# Substitutions in a minibinder against an Enterococcus Nudix hydrolase domain protein

The target was a Nudix hydrolase domain-containing protein from Enterococcus. Its site combined an exposed strand, neighbouring loops and a C-terminal helix bearing hydrophobic and basic side chains.

Target sequence: MEVKSFLVLIKKEETYAESSEKMKKAYAIIIRNGLILLVRRPGLPIWELPGGELFHDENERNGMKRLISEDLGLLSDIQDLIGIYTKEYMDDLTYVYKAKEVETQPQKPINSPVYSAANFFDIHNPPLNIHPDQKQQIKDYLSGNYPVRTRLKTWKWLFRLKKYIQLKRSSEE

Starting 82-residue minibinder: EELTEEEFIKKIAAMILEALEVMSEPAKEEDAEGGFAEGGEAKPQEYTEEEKEQLPFVYLAYDLLPPEEVEQIKEALRKAIQ

All structures and changes in binding were computed, and none was measured. At each step, a script substituted residues in the incumbent, the best design so far. Substitutions came in groups, so their individual effects could only be inferred. Residues belong to the binder unless marked as the target's.

## Step 1: E18S, Y59F, L60I, P67G

E18S, Y59F, L60I and P67G left the modelled interaction about the same, so the starting design stayed. In helix 2, F59 still lay against target I46 and P132 but lacked the hydroxyl that had bonded to the backbone of target L128 and I130. I60 kept target W155 and lost target L158. Neither S18 nor G67 made lasting contact.

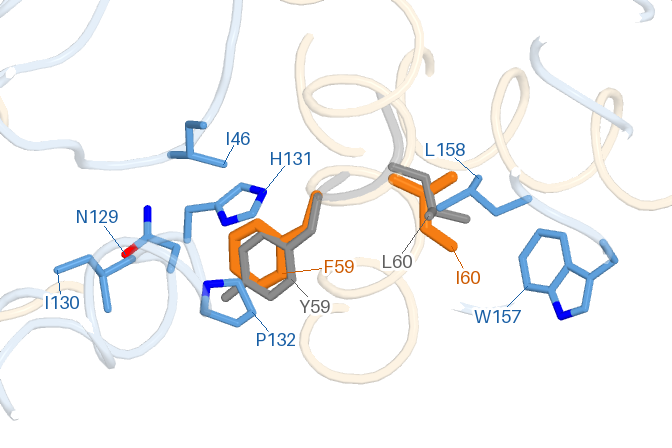
Y59F and L60I are shown near target I46, H131, P132 and L158, with old side chains gray, new ones orange and target residues blue. In every panel, a dashed line is a polar contact in that particular model; the description keeps to bonds found in a majority of the models.

## Step 2: E6K, F36M

With E6K and F36M, the modelled interaction got weaker. K6 in helix 1 lost the glutamate's hydrogen bond to target Y164. In the long loop after that helix, F36 had covered target I110 and S116 through A118, whereas methionine reached only target I110 and A118. Either loss could have mattered.

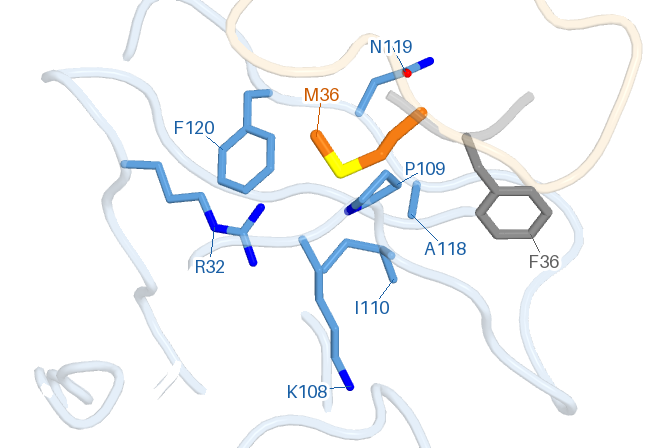
F36M is shown with target I110, A118 and N119.

## Step 3: I12Y, A37T, Q45L

I12Y, A37T and Q45L made the modelled interaction much weaker. The variant could not be placed reliably, leaving its contacts unknown. I12 in helix 1 had rested on target W155 and W157, and the A37 backbone had bonded to target A118 and N119, while Q45 was peripheral. Added bulk may have disturbed either contact.

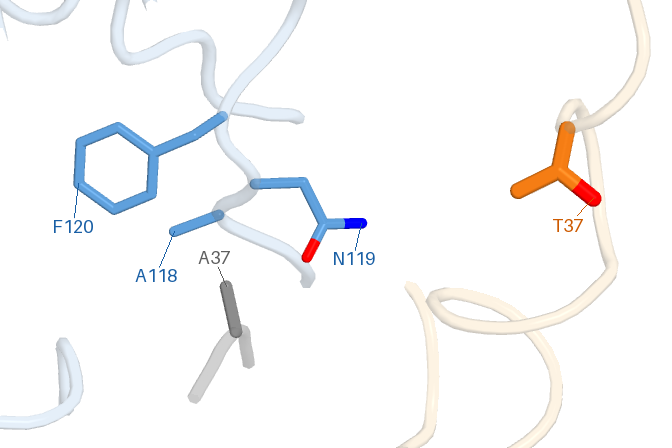
A37T is overlaid on the earlier design's pose beside target A118, N119 and F120.

## Step 4: I12M, P44F, Y59F

The modelled interaction was much weaker with I12M, P44F and Y59F, again without a dependable binding arrangement. Loop residue P44 had only grazed target P127, though proline may have restrained the backbone. Both variants that could not be placed had lost I12, suggesting that its branched shape suited the target's tryptophans.

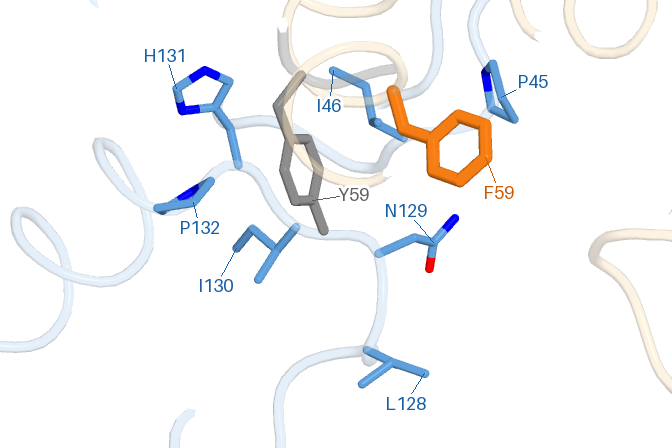
Y59F is overlaid on the earlier design's pose near target I46, L128 and I130.

## Step 5: I16V, M23L, E68M

I16V, M23L and E68M strengthened the modelled interaction and were carried forward. Their own contacts did not explain the gain: L23 lay on target P45 as methionine had, while positions 16 and 68 remained marginal. Elsewhere, P44 settled against target P127, F57 met target W155, and the A80 backbone bonded to target Y164.

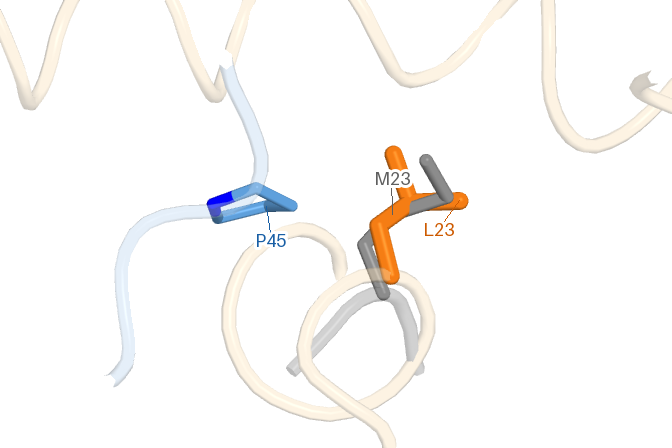
M23L is shown beside target P45.

## Step 6: P26V, Y59F

P26V and Y59F gave a stronger modelled interaction and a new incumbent. F59 preserved the ring's packing while giving up the hydroxyl's hydrogen bonds. V26 stayed clear of the target, but nearby A27 now met target R40 and P45, and E30 formed a salt bridge with target R40. Removing a proline, which cannot donate a backbone hydrogen bond, may have helped this end of helix 1 settle.

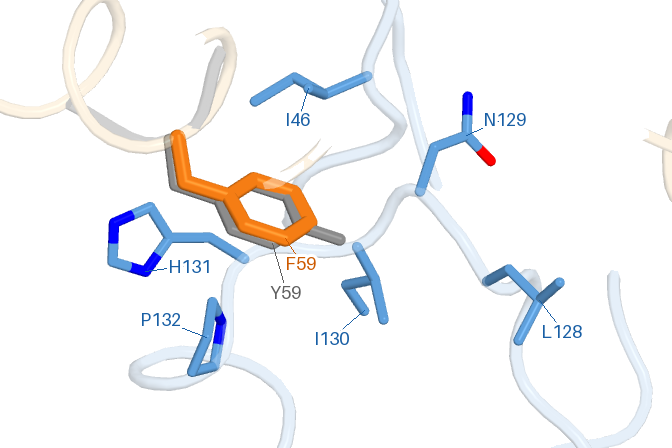
Y59F is shown among target I46 and L128 through P132.

## Step 7: E38W, Y47L, L55V, Y62D

After E38W, Y47L, L55V and Y62D, the modelled interaction was far weaker. Y62 in helix 2 had hydrogen-bonded to target Y27, E48 and Q134. Aspartate instead paired with target R41 but brought negative charge near target E48. L47 lost target L128 and N129, and the shorter V55 also lost target L128. These costs apparently outweighed W38's packing against target P109.

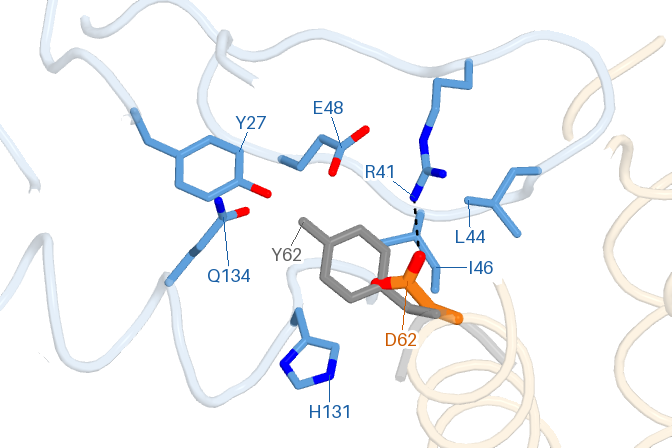
Y62D is shown with target Y27, R41, E48 and H131.

## Step 8: E41I, L64Y

E41I and L64Y weakened the modelled interaction. Loop residue I41 retained target L35 and removed a like charge near target D122, which seemed harmless. L64 in helix 2 had lain against target L158 and K162, whereas tyrosine merely brushed target T154, perhaps because its ring did not fit the same space.

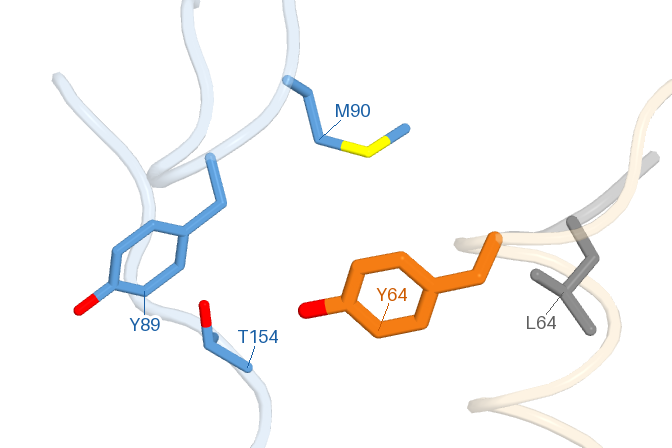
L64Y is shown near target Y89, M90 and T154, with the old binder overlaid on the new pose.

## Step 9: E5Q, F36D, E38F, L64M

A weaker modelled interaction followed E5Q, F36D, E38F and L64M. Neutral Q5 lost the salt bridge to target R160. D36 left the patch around target I110 and A117, and F38 took it over as the loop's backbone pairing shifted, suggesting that this patch preferred a hydrophobic occupant. M64 moved to target L161 and I165.

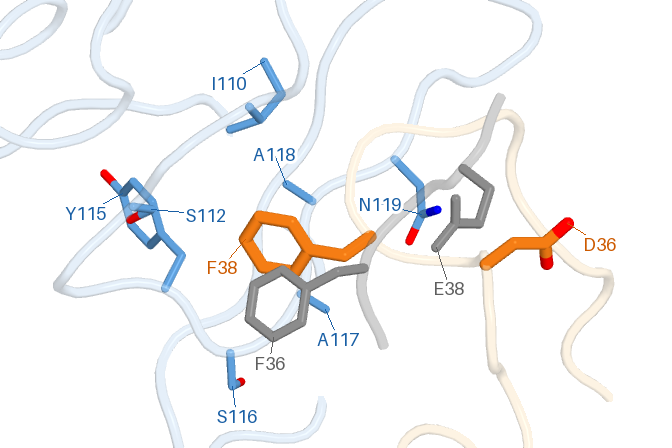
F36D and E38F are shown near target I110, A117 and A118, with the old binder overlaid on the new pose.

## Step 10: L20Y, D31E, F36Y

The modelled interaction weakened greatly with L20Y, D31E and F36Y. In helix 1, E31 kept a hydrogen bond to target S116 but lost the salt bridge to target R40 despite its unchanged charge. The bulkier Y20 reached target L44. Y36 exchanged packing on the target strand for bonds to the backbone of target S112 and Y115. No single cause was isolated.

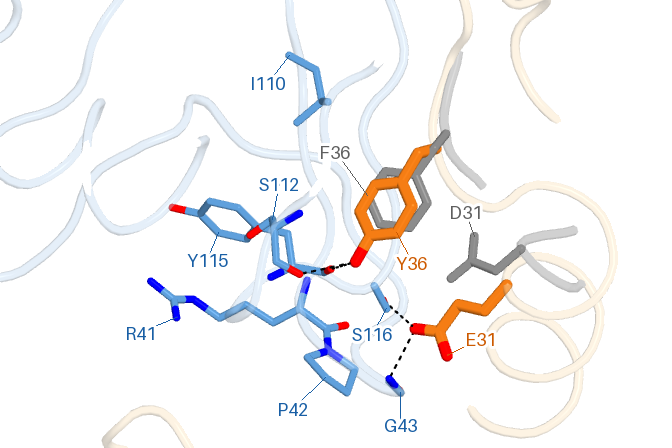
F36Y and D31E are shown with target G43, S112, Y115 and S116.

## Step 11: V16L, P67D, M68E, K79L

With V16L, P67D, M68E and K79L, the modelled interaction got stronger, and all four entered the incumbent. In the loop before helix 3, D67 formed a salt bridge with target K25 despite nearby target E53, and the restored E68 paired with target R169. L79 in helix 3 lay along target K168, R169 and E172, whose long side chains offer nonpolar surface. L16 lightly touched target L158 and L161. Both charge pairing and packing may have helped.

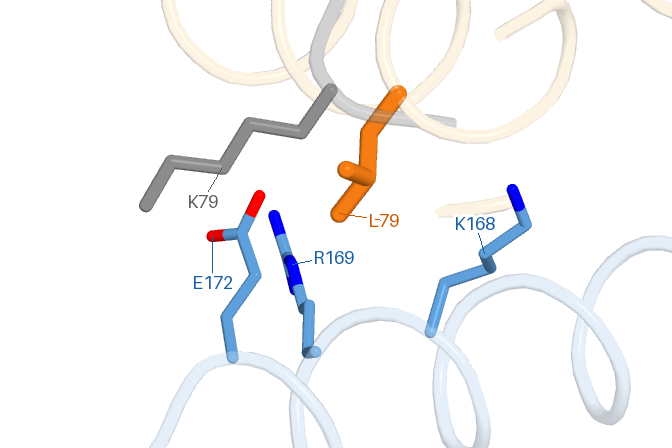
K79L is shown with target K168, R169 and E172.

## Step 12: S24Y, Y47H, D63I

S24Y, Y47H and D63I produced a much weaker modelled interaction. D63 in helix 2 had made a salt bridge to target K87 and a hydrogen bond to target H131, and isoleucine could only rest against them. H47 lost the hydrogen bond to target N129. Y24's contact with target G43 apparently did not offset these polar losses.

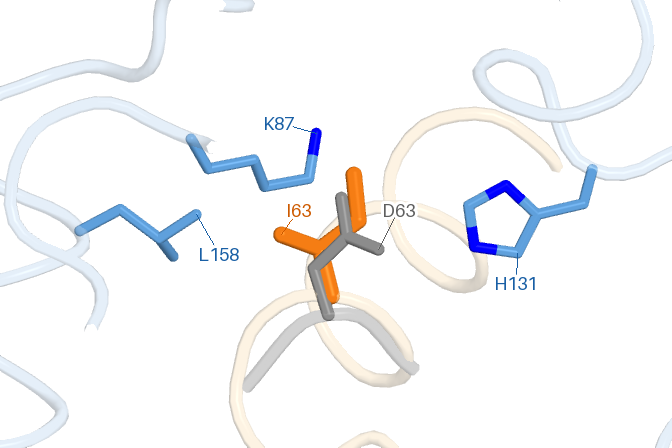
D63I is shown with target K87, H131 and L158.

## Step 13: D31L, P66E, V70Y

The modelled interaction got weaker with D31L, P66E and V70Y. L31 still touched target S116 but could not reproduce aspartate's polar bonds to target R40, G43 and S116, a plausible cost. E66 gained a salt bridge to target K25 while approaching the acidic target D92. Y70 found no partners beyond valine's.

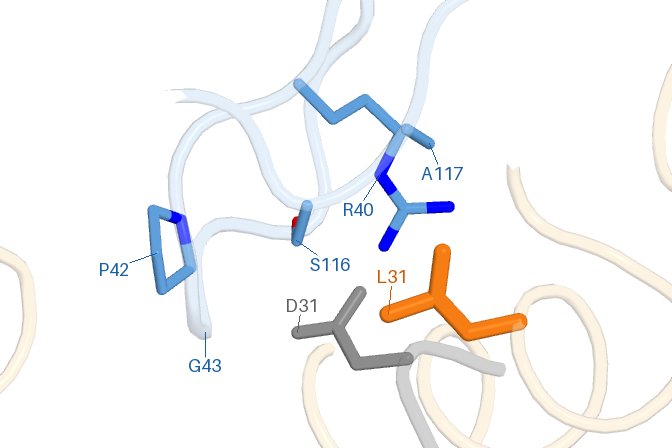
D31L is shown with target R40, G43 and S116.

## Step 14: L16E, A27L, Y47I

L16E, A27L and Y47I sharply weakened the modelled interaction. E16 put a charge near the hydrophobic target L161, and I47 could not hydrogen-bond to target N129. L27 reached target R40, while E30 lost its salt bridge to that arginine and D31 lost hydrogen bonds. The larger leucine may have displaced this polar network.

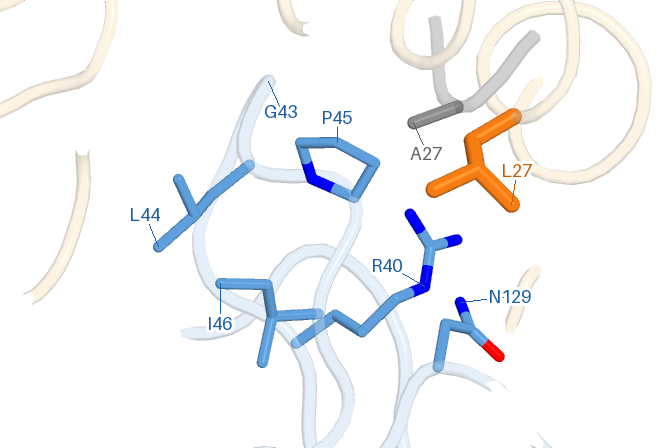
A27L is shown with target R40, G43 and P45.

## Step 15: F8Q, D31P, Y47N

F8Q, D31P and Y47N left the modelled interaction weaker. Q8 still lay on target W157, but P31 lost all of aspartate's contacts and may have distorted helix 1. N47 touched target L128 instead of target N129, which now bonded to Q45.

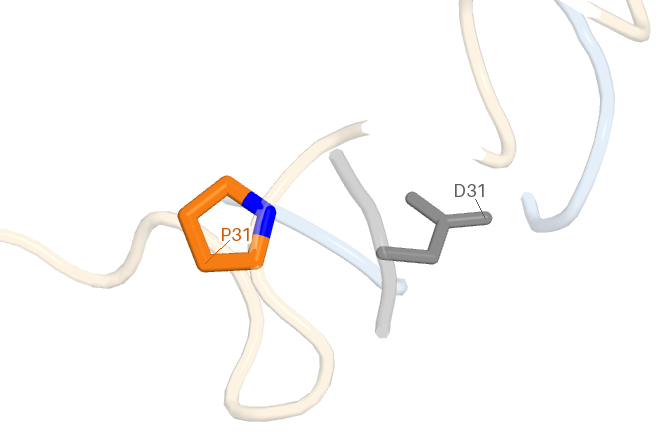
D31P is shown with the old binder overlaid on the new pose and no target residue close enough to draw.

## Step 16: D31Q, E68K, V70A

Under D31Q, E68K and V70A, the modelled interaction weakened. Q31 kept the bond to target S116 but lacked the charge to pair with target R40, and charge reversal at position 68 removed the salt bridge to target R169. A70 remained against target G43 and L44, so the lost ion pairs seemed the likelier explanation.

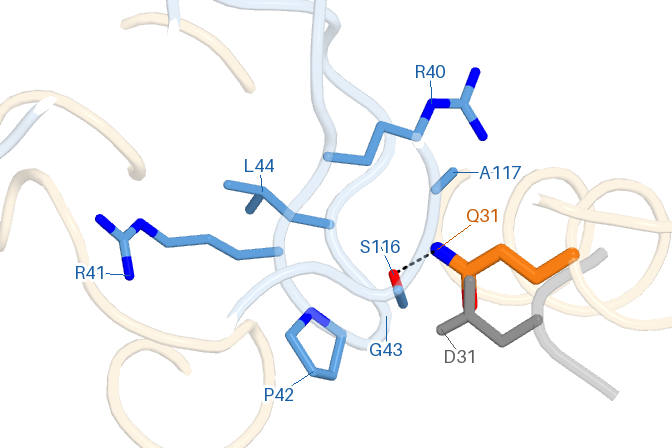
D31Q is shown with target R40, G43 and S116.

## Step 17: E6K, F8L, F36L

E6K, F8L and F36L made little difference to the modelled interaction, and the incumbent stayed. K6 again lost its hydrogen bond to target Y164, L8 kept target W157, and L36 still covered target S116 and A117. Tolerance of E6K here pointed tentatively to F36M as the liability in step 2, although the backgrounds differed.

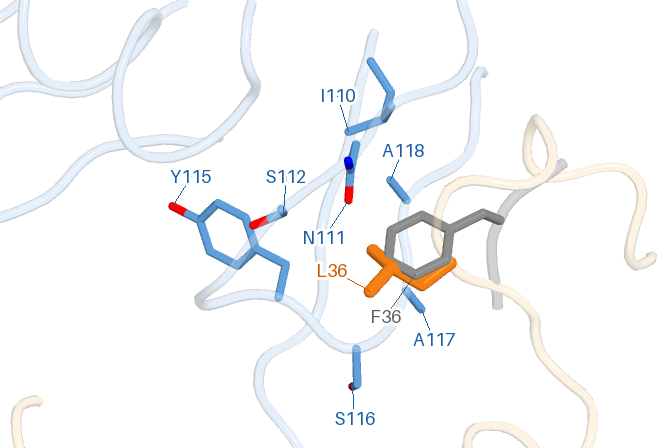
F36L is shown with target S116, A117 and A118.

## Step 18: F8K, K28R, F36Y, L64V

The modelled interaction was essentially unchanged by F8K, K28R, F36Y and L64V, which were not kept. K8 lay against target W157, R28 eased away from target G43, and V64 retained target L158 and L161. Unlike in step 10, Y36 stayed on the target strand, suggesting that tyrosine itself was acceptable there.

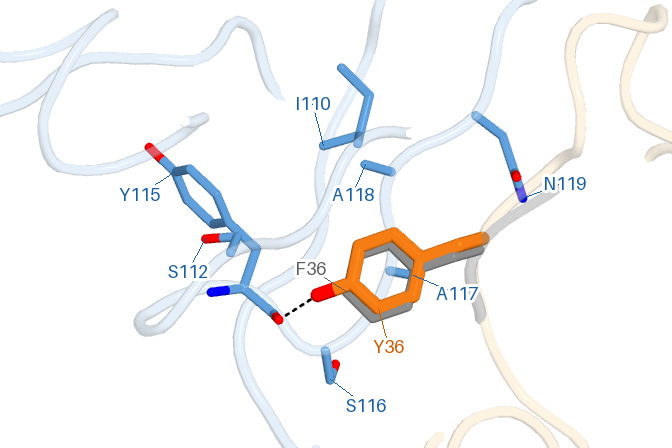
F36Y is shown with target I110 and Y115 through A118.

## The final design

The step 11 design was the best overall, with a much stronger modelled interaction than the start. Its net substitutions were I16L, M23L, P26V, Y59F, P67D and K79L.

Final sequence: EELTEEEFIKKIAAMLLEALEVLSEVAKEEDAEGGFAEGGEAKPQEYTEEEKEQLPFVFLAYDLLPDEEVEQIKEALRLAIQ

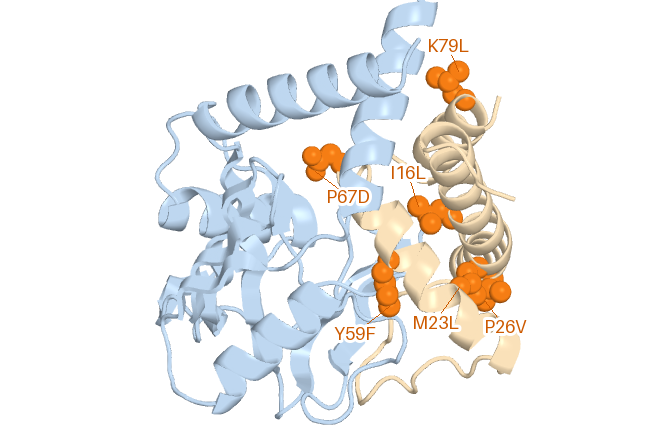
The final complex is shown with the target pale blue, the binder pale orange and side chains that differ from the start as orange spheres.

## What the target wants from a binder

The predictions favored aliphatic side chains along the target's C-terminal helix and adjoining W155, supplied by binder I9, I12, L60, L64 and L79. The target strand took backbone hydrogen bonds from the long loop and a hydrophobic residue at position 36, where phenylalanine, leucine and tyrosine were accommodated. Position 59 packed an aromatic ring between target I46 and P132 without needing a hydroxyl, and position 8 tolerated varied chemistry.

The favored polar contacts were acidic residues facing basic ones: E30 and D31 at target R40, D63 at target K87, D67 at target K25 and E68 at target R169. Y47 and Y62 combined packing with hydrogen bonds, notably to target N129 and E48 respectively.

Although no substitution was tested alone, every variant that replaced I12, D31 or Y47 had a weaker modelled interaction. On thinner evidence, the predictions also favored keeping Y62 and D63, and avoiding a negative charge at position 16, proline late in helix 1, a bulky side chain at position 27 and an aromatic ring at position 64.